# Nanobody variants against a Rhodobacterales DUF2004 domain-containing protein

Target sequence, possibly one domain of the protein: MSNDEYETTAREAIKSLIGKPEGEDNVTLFLEHHLAELEPEYFSSTYGSTTPEATQIVDSLVFVHSWSSEDDGTVDVFDFSLPGSVTDYLLSVRFSGDEVKEISMES

Starting nanobody sequence: QLQLVESGGGLVQAGGSMRLSCAASGFSDEFSIGWHRQAPGKQRELVAKIIGSYIFYDDSVKGRFTISRDNTKNTVYLQMNSLKVEDTAVYYCAAVVESRRTFERYWGQGTQVTVSS

This is the structural model for those sequences.
Amino acid sequence: MSNDEYETTAREAIKSLIGKPEGEDNVTLFLEHHLAELEPEYFSSTYGSTTPEATQIVDSLVFVHSWSSEDDGTVDVFDFSLPGSVTDYLLSVRFSGDEVKEISMES
Amino acid sequence: QLQLVESGGGLVQAGGSMRLSCAASGFSDEFSIGWHRQAPGKQRELVAKIIGSYIFYDDSVKGRFTISRDNTKNTVYLQMNSLKVEDTAVYYCAAVVESRRTFERYWGQGTQVTVSS
């Protein structure tokens, strides 16, 4: 897969965890933390609402960087965060081959 | 060693009240702490949690359940009022801890709540 295809696959995987038990410790944790801790003005200026839908926030995630989790130089991790550089927390998507193997909240 | 120990469960009639406690040994600045429940034959579901200054309640318990925390005792409470038969479940305390770059979830062993009609 190309890097663009990896990013698209990663974004779809993140979005698929909204409202799922498998997202409680990653996607949901990331969303709820920022809804609790960022100023309501950030959300109103970015999304038009102080209580945006989870899908709006996930759709707005920006690519931060990619890297290799192993010593073999294979790029397999793709990191995303909120627009506007308002947080150091990341949603990290790790691949094995072309498949998503893990989504985690990182700091 | 981080431990969560629930107590306060038991049998109660519909319309009654019950208070659950969660003693959080070894926790100091957990990222979140709260309550989940699992009814027979169902998936475990979030009931209420505290994240920083924010308190979340599932829609099914809003107005009836109250989560609170006593930092001097390192204990989290779930006050359950106007109990319904549908509230029957094993209730689990859960905490999320940030450790360097990762987040870890810890579970208690659970306490049974049975609401009879």

The site on the target combines an acidic helical stretch and adjoining loop (Glu24, Asp25, Thr28, Leu29, Glu32, His33, Leu35, Ala36, Glu37) with strand residues Trp67, Met105 and Glu106 and loop residues Tyr89 and Ser107. Numbering is sequential along each chain rather than by an antibody scheme. From here on, residues belong to the nanobody unless marked as the target's.

All structures and binding effects described here are computed, not measured.

## Proline in place of Gly52

Gly52 in CDR2 grazes target Glu37. What does proline do here?

Prediction: The variant is a far poorer predicted binder than the start, with no reliable pose. Proline restricts the backbone and may forbid a turn that glycine allows.

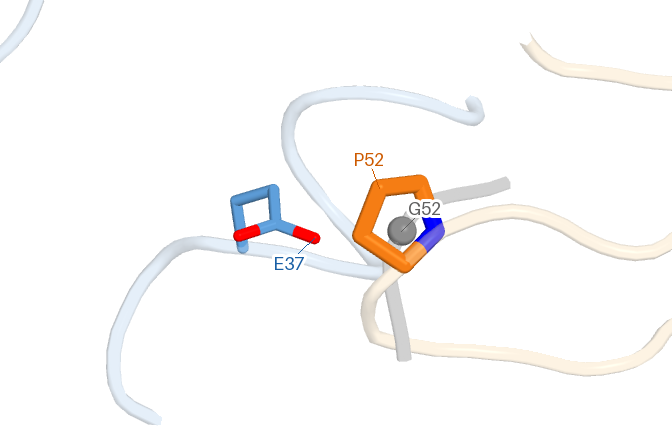
Proline in place of Gly52 near target Glu37, overlaid on the earlier pose, with the old residue gray, the new orange and the target blue. Dashes in these pictures mark polar contacts in a single prediction; the description keeps to bonds found in a majority of the models.

## Valine in place of Phe103

Phe103 in CDR3 rests against target Leu29, Tyr89 and Met105. How does a smaller hydrophobic residue fare?

Prediction: Modelled binding is far poorer, and no dependable pose emerges. Valine probably covers too little of this nonpolar patch.

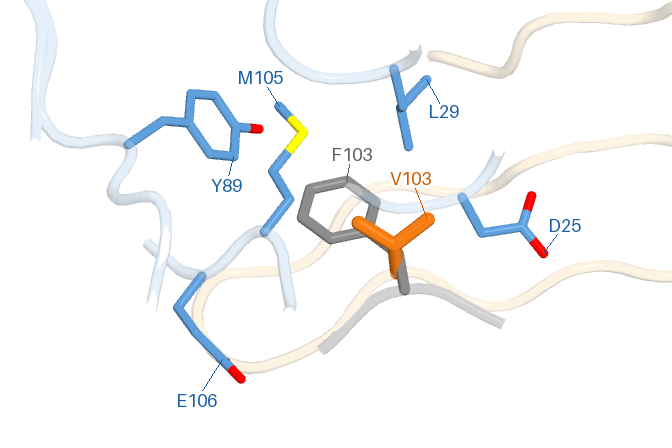
Valine in place of Phe103, with target Asp25, Leu29, Tyr89, Met105 and Glu106.

## Glycine in place of Arg100

Arg100 in CDR3 only brushes target Ser107. What follows from removing its side chain?

Prediction: This is a better predicted binder and becomes the best design so far. The Gly100 backbone hydrogen-bonds to target Ser107, perhaps because glycine lets the loop bend closer.

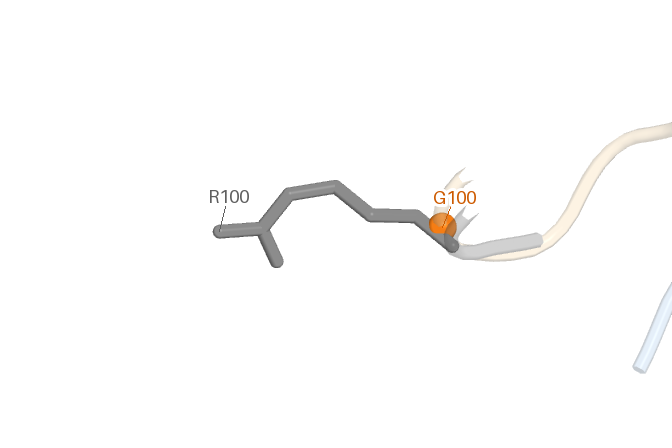
Glycine in place of Arg100, with no target residue near enough to draw.

## Tryptophan in place of Phe103

Phe103 now contacts target Leu29, Tyr89, Met105 and Glu106. How does a larger ring compare?

Prediction: It gives a far poorer predicted binder. Trp103 keeps these contacts except target Glu106, while Ile51 gains target Ala36 and Val96 gains target Leu29. The contacts do not explain so large a drop, though the bulkier ring may fit awkwardly.

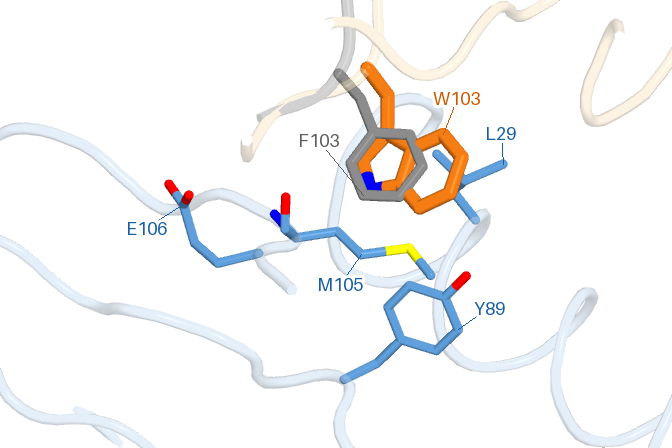
Tryptophan in place of Phe103, with target Leu29, Tyr89, Met105 and Glu106.

## Threonine in place of Phe56, glycine in place of Thr102

Phe56 in CDR2 skims target Glu32, and Thr102 in CDR3 skims target Met105 and Glu106. What if both shrink?

Prediction: The variant is a better predicted binder, and both mutations carry forward. Thr56 hydrogen-bonds to target Glu32, while Gly102 grazes target Met105. A hydroxyl plausibly suits the carboxylate better than a phenyl ring does, but either mutation could be responsible.

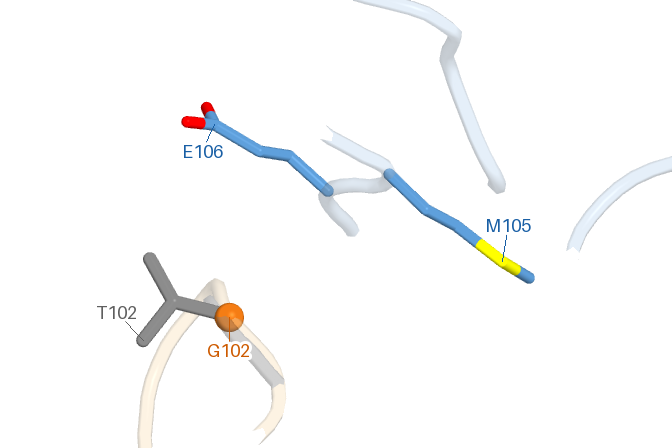
Glycine in place of Thr102, with target Met105 and Glu106.

## Lysine in place of Glu98, threonine in place of Arg105

In CDR3, Glu98 lies against target Tyr89 and hydrogen-bonds to it and to target Ser107. Arg105 forms salt bridges with target Glu24 and Asp25. What happens when both charges change?

Prediction: The result is a far poorer predicted binder that cannot be placed with confidence. Threonine cannot form salt bridges and lysine cannot accept hydrogen bonds as glutamate does, so both may contribute.

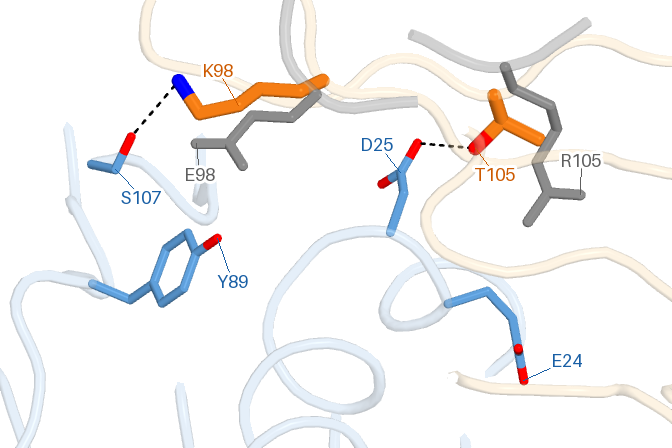
Lysine in place of Glu98 and threonine in place of Arg105, with target Glu24, Asp25, Tyr89 and Ser107.

## Isoleucine in place of Glu30, lysine in place of Glu98

Glu30 in CDR1 has no lasting target contact, while Glu98 bonds to target Tyr89 and Ser107. How does this pair fare with Arg105 present?

Prediction: Computed binding is about the same, and neither mutation is kept. Lys98 hydrogen-bonds to target Ser107 but loses target Tyr89, and Ile30 finds no steady partner. This suggests that losing Arg105 mattered in the previous variant, although Ile30 could be masking a cost of lysine.

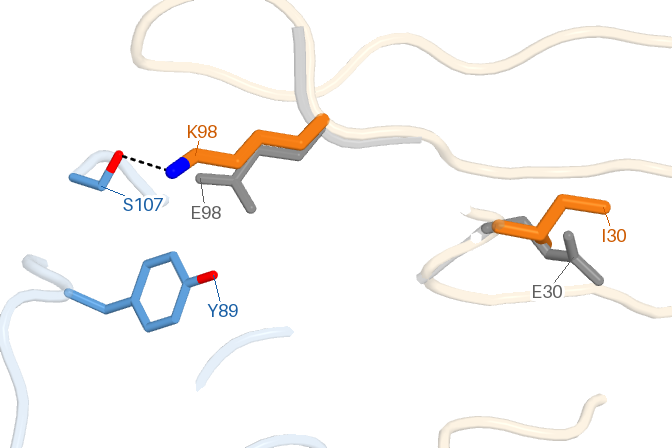
Lysine in place of Glu98 and isoleucine in place of Glu30, with target Tyr89 and Ser107.

## Leucine in place of Phe31

Phe31 in CDR1 nestles among target Leu29, His33, Tyr89 and Met105. What does an aliphatic side chain do there?

Prediction: Leucine makes a poorer predicted binder. It retains only target Leu29 and His33, probably because it lacks the ring's reach. Elsewhere, Ile51 leaves target His33 and Ser53 loses its hydrogen bond to the target Ala36 backbone. New contacts from Val96 to target Leu29 and Phe103 to target Glu106 apparently do not compensate.

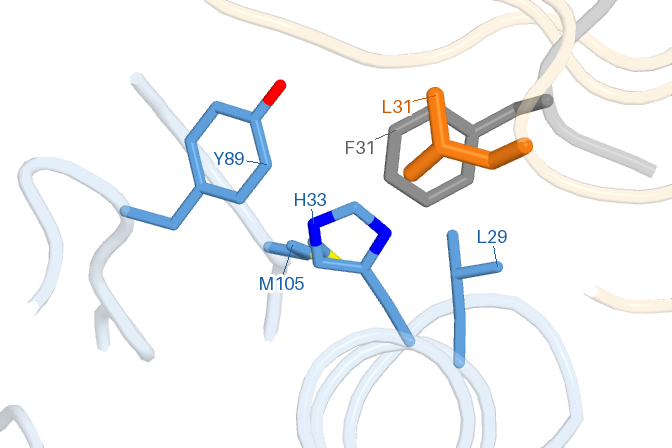
Leucine in place of Phe31, with target Leu29, His33, Tyr89 and Met105.

## Tryptophan in place of Val96, isoleucine in place of Phe103

Val96 in CDR3 just reaches target Asp25 and Leu29, and Phe103 covers target Leu29, Tyr89 and Met105. What if one grows while the other shrinks?

Prediction: This is a comparable predicted binder and is not adopted. Trp96 hydrogen-bonds to target Asp25 and leans on target Leu29. Ile103 keeps target Leu29 and Met105 but not Tyr89, and the bond from Ser53 to target Ala36 disappears. The tryptophan may offset the loss of the phenyl ring.

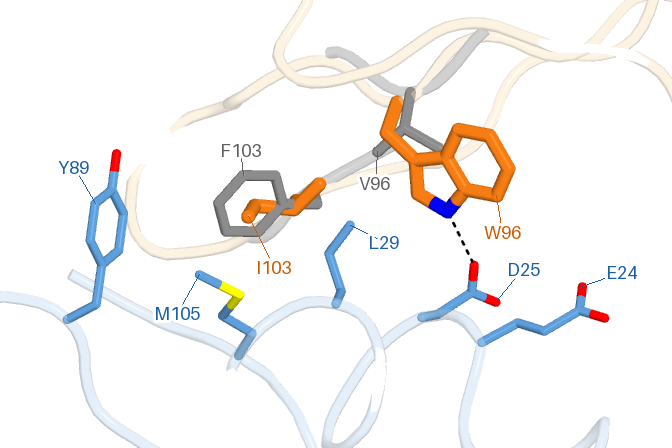
Isoleucine in place of Phe103 and tryptophan in place of Val96, with target Glu24, Asp25, Leu29, Tyr89 and Met105.

## Serine in place of Arg101, aspartate in place of Arg105

Arg101 in CDR3 makes a salt bridge with target Glu106 and a backbone-to-backbone hydrogen bond with target Ser107. Arg105 pairs with target Glu24 and Asp25. What does replacing both arginines do?

Prediction: The nanobody is a poorer predicted binder and takes a different pose. Ser101 brushes target Glu102 and Ile103, while Asp105 meets target Glu99 and forms a salt bridge with target Lys101. Lost charge pairing and repulsion from the acidic site may drive the move.

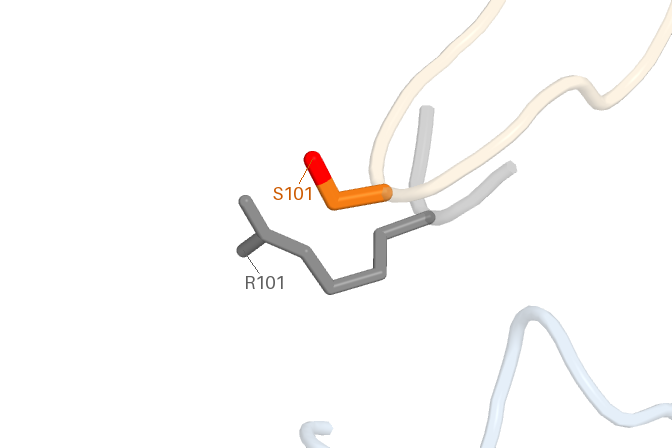
Serine in place of Arg101, with the old binder overlaid on the new pose and no target residue near enough to draw.

## Alanine in place of Ser32

Ser32 in CDR1 makes no consistent contact with the target. What is the effect of removing its hydroxyl?

Prediction: The variant is a better predicted binder and becomes the best design so far. Ala32 has no steady contact either, and Ser53 loses its bond to the target Ala36 backbone. The contacts do not explain the gain, which might come from the loop's internal packing.

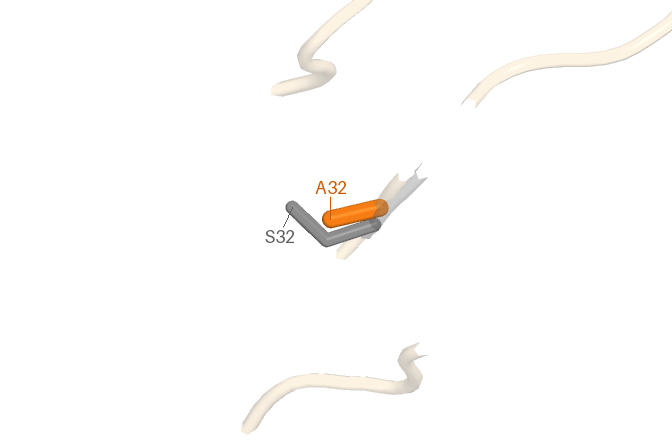
Alanine in place of Ser32, with no target residue close enough to show.

## Isoleucine in place of Ser53, aspartate in place of Glu98

Ser53 in CDR2 now lightly touches target Ala36 and Glu37, while Glu98 bonds to target Tyr89 and Ser107. How do added bulk and a shorter acid combine?

Prediction: They give a far poorer predicted binder with no trustworthy pose. Aspartate may fall short of its partners, isoleucine may crowd the target helix, or both.

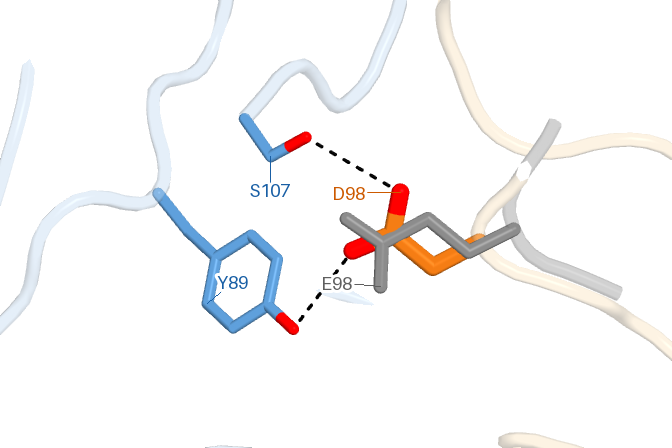
Aspartate in place of Glu98, with target Tyr89 and Ser107.

## Lysine in place of Tyr54

Tyr54 in CDR2 lies against target Ala36. How does a positive charge fare at this spot on an acidic target?

Prediction: The variant is a poorer predicted binder. Lys54 scarcely reaches target Ala36 and gains no salt bridge. This small nonpolar surface seems to suit a flat ring, whatever the target's overall charge.

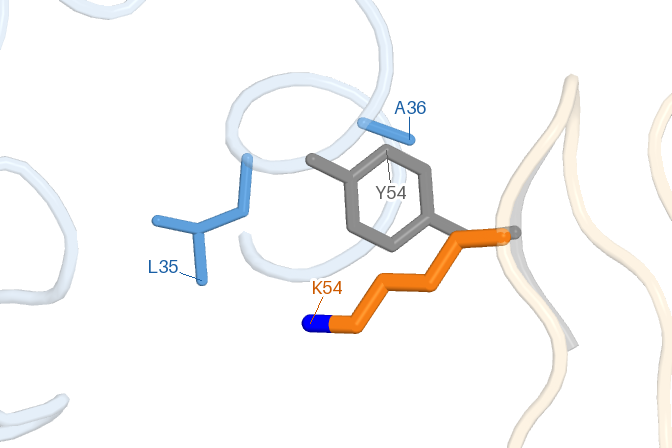
Lysine in place of Tyr54, with target Leu35 and Ala36.

## Tryptophan in place of Ile51, aspartate in place of Glu98

Ile51 in CDR2 sits against target Glu32, and Glu98 engages target Tyr89 and Ser107. What comes of enlarging one and shortening the other?

Prediction: Modelled binding is far poorer, and the pose is uncertain. Tryptophan may be too large beside the helix. Both variants with Asp98 fall sharply, which casts suspicion on it, but neither isolates it.

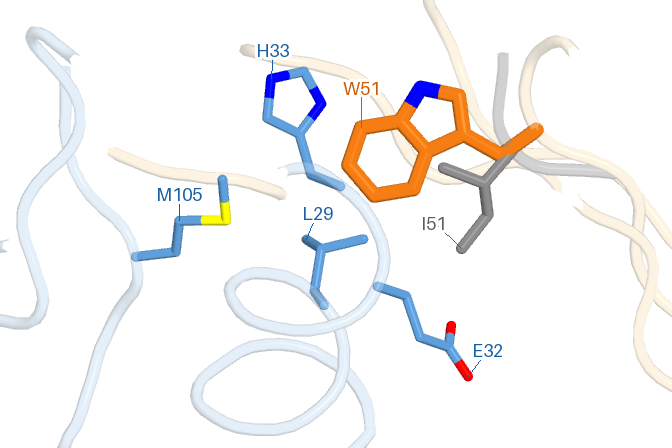
Tryptophan in place of Ile51, with target Leu29, Glu32, His33 and Met105.

## Alanine in place of Gly100

In the best design so far, Gly100 only grazes target Ser107. What does an added methyl group change?

Prediction: It makes a poorer predicted binder. Ala100 has no steady contact and Arg101 loses its backbone bond to target Ser107, although Thr56 regains its bond to target Glu32. With both arginine and alanine behind glycine, the loop probably favors a backbone shape that side chains hinder.

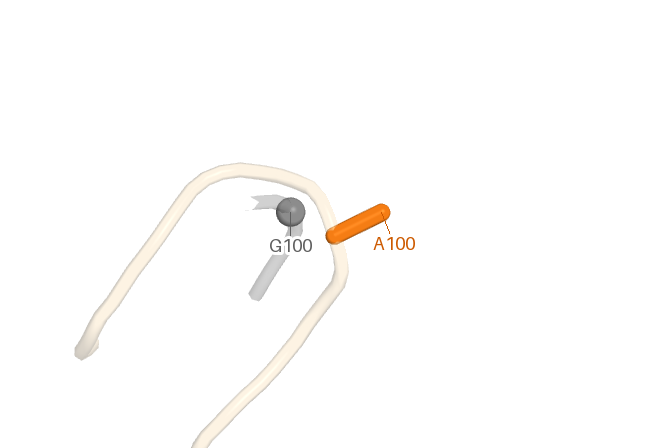
Alanine in place of Gly100, with no target residue within drawing range.

## Asparagine in place of Ser53, aspartate in place of Phe103

Ser53 skims target Ala36 and Glu37, and Phe103 rests on target Leu29, Tyr89 and Met105. How do these polar replacements fare?

Prediction: This is a far poorer predicted binder, without a reliable pose. Burying a charge against the nonpolar patch is a likely cost, though Asn53 may add to it.

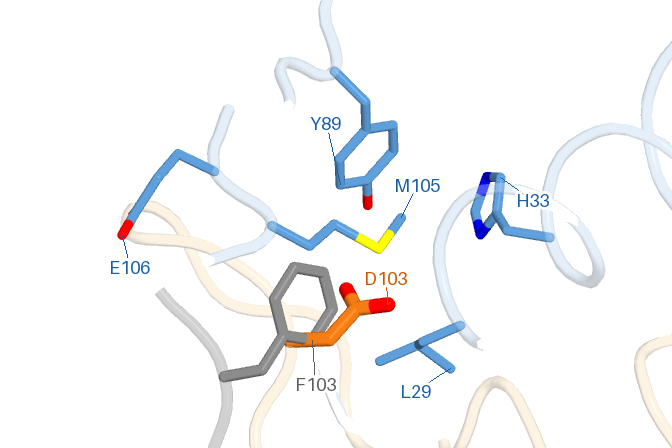
Aspartate in place of Phe103, with target Leu29, His33, Tyr89, Met105 and Glu106.

## Lysine in place of Glu98, serine in place of Arg105

Glu98 bonds to target Tyr89 and Ser107, while Arg105 lies along target Asp25 and forms salt bridges with it and target Glu24. What does this combination do?

Prediction: Expected binding is far poorer, and no convincing pose appears. Lys98 is tolerated in the variant that keeps Arg105, so the missing salt bridges are again the likelier cause.

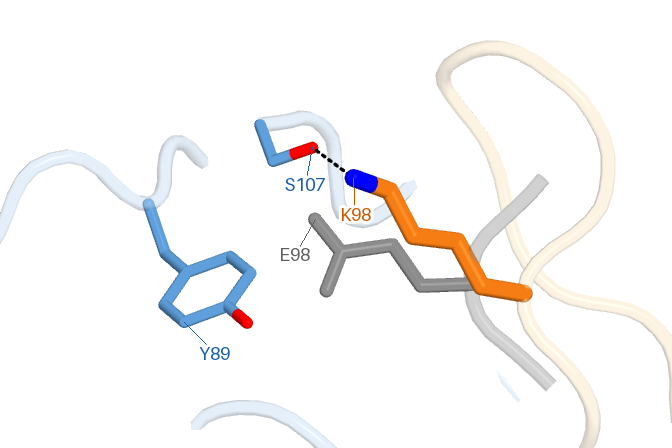
Lysine in place of Glu98, with target Tyr89 and Ser107.

## Isoleucine in place of Glu30, leucine in place of Gly102

Glu30 has no steady target partner, and Gly102 just touches target Met105. What happens when both become hydrophobic?

Prediction: The variant is a better predicted binder, and both mutations are kept. Leu102 and Phe103 now press against target Glu106, and Thr56 hydrogen-bonds to target Glu32. Leucine may extend the packed surface. Ile30 makes no steady contact, but removing a negative charge could also help against an acidic target.

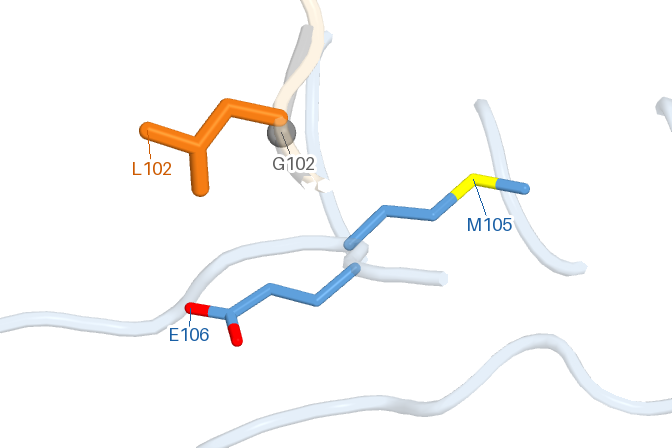
Leucine in place of Gly102, with target Met105 and Glu106.

## Valine in place of Phe103, beside Leu102

Phe103 contacts target Leu29, Tyr89, Met105 and Glu106. How does valine fare with leucine as its neighbor?

Prediction: It again gives a far poorer predicted binder with no dependable pose. Leu102 apparently cannot stand in for the ring.

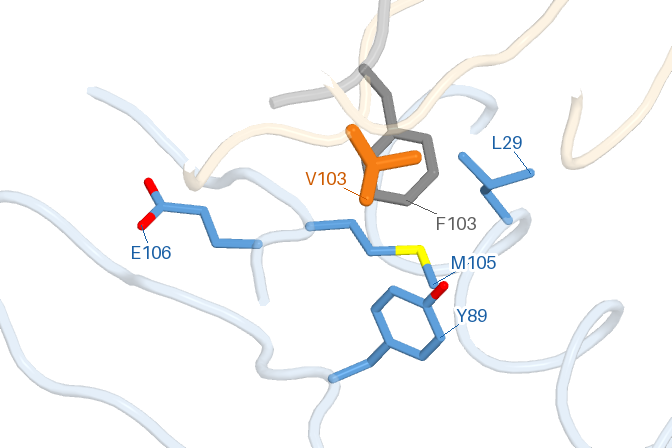
Valine in place of Phe103, with target Leu29, Tyr89, Met105 and Glu106.

## The design and its interface

The best design overall is a far better predicted binder than the start, with a confidently modelled interface. It carries isoleucine in place of Glu30, alanine in place of Ser32, threonine in place of Phe56, glycine in place of Arg100 and leucine in place of Thr102.

Its sequence: QLQLVESGGGLVQAGGSMRLSCAASGFSDIFAIGWHRQAPGKQRELVAKIIGSYITYDDSVKGRFTISRDNTKNTVYLQMNSLKVEDTAVYYCAAVVESGRLFERYWGQGTQVTVSS

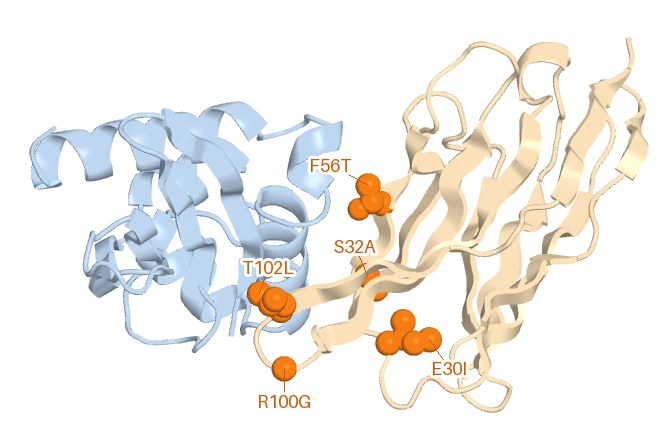
The whole final complex, with the target pale blue, the nanobody pale orange and side chains that differ from the start as orange spheres.

## What this target wants from a binder

The predictions favor phenylalanines at nanobody positions 31 and 103, together covering target Leu29, His33, Tyr89 and Met105. Along the helix, they favor the ring of Tyr54 against target Ala36, with Ile51 packed nearby.

Around this core, the favored design answers the target's acids with positive charges and hydrogen-bond donors. Arg105 pairs with target Glu24 and Asp25, Arg101 with target Glu106, and Thr56 with target Glu32. Lys49 bridges to target Glu24 and Glu32, and framework His36 bonds to target Glu24, though no variant tests either. Glu98 reaches target Tyr89 and Ser107, while Ser53 bonds to the target Ala36 backbone. Glycine is preferred at 52 and 100, probably for loop shape, as are alanine at 32 and the combination of Ile30 with Leu102.

The predictions disfavor valine or tryptophan at 103, leucine at 31, lysine at 54, proline at 52, and arginine or alanine at 100. On the less certain evidence of paired mutations, they also argue against aspartate at 98 or 103 and against giving up Arg105.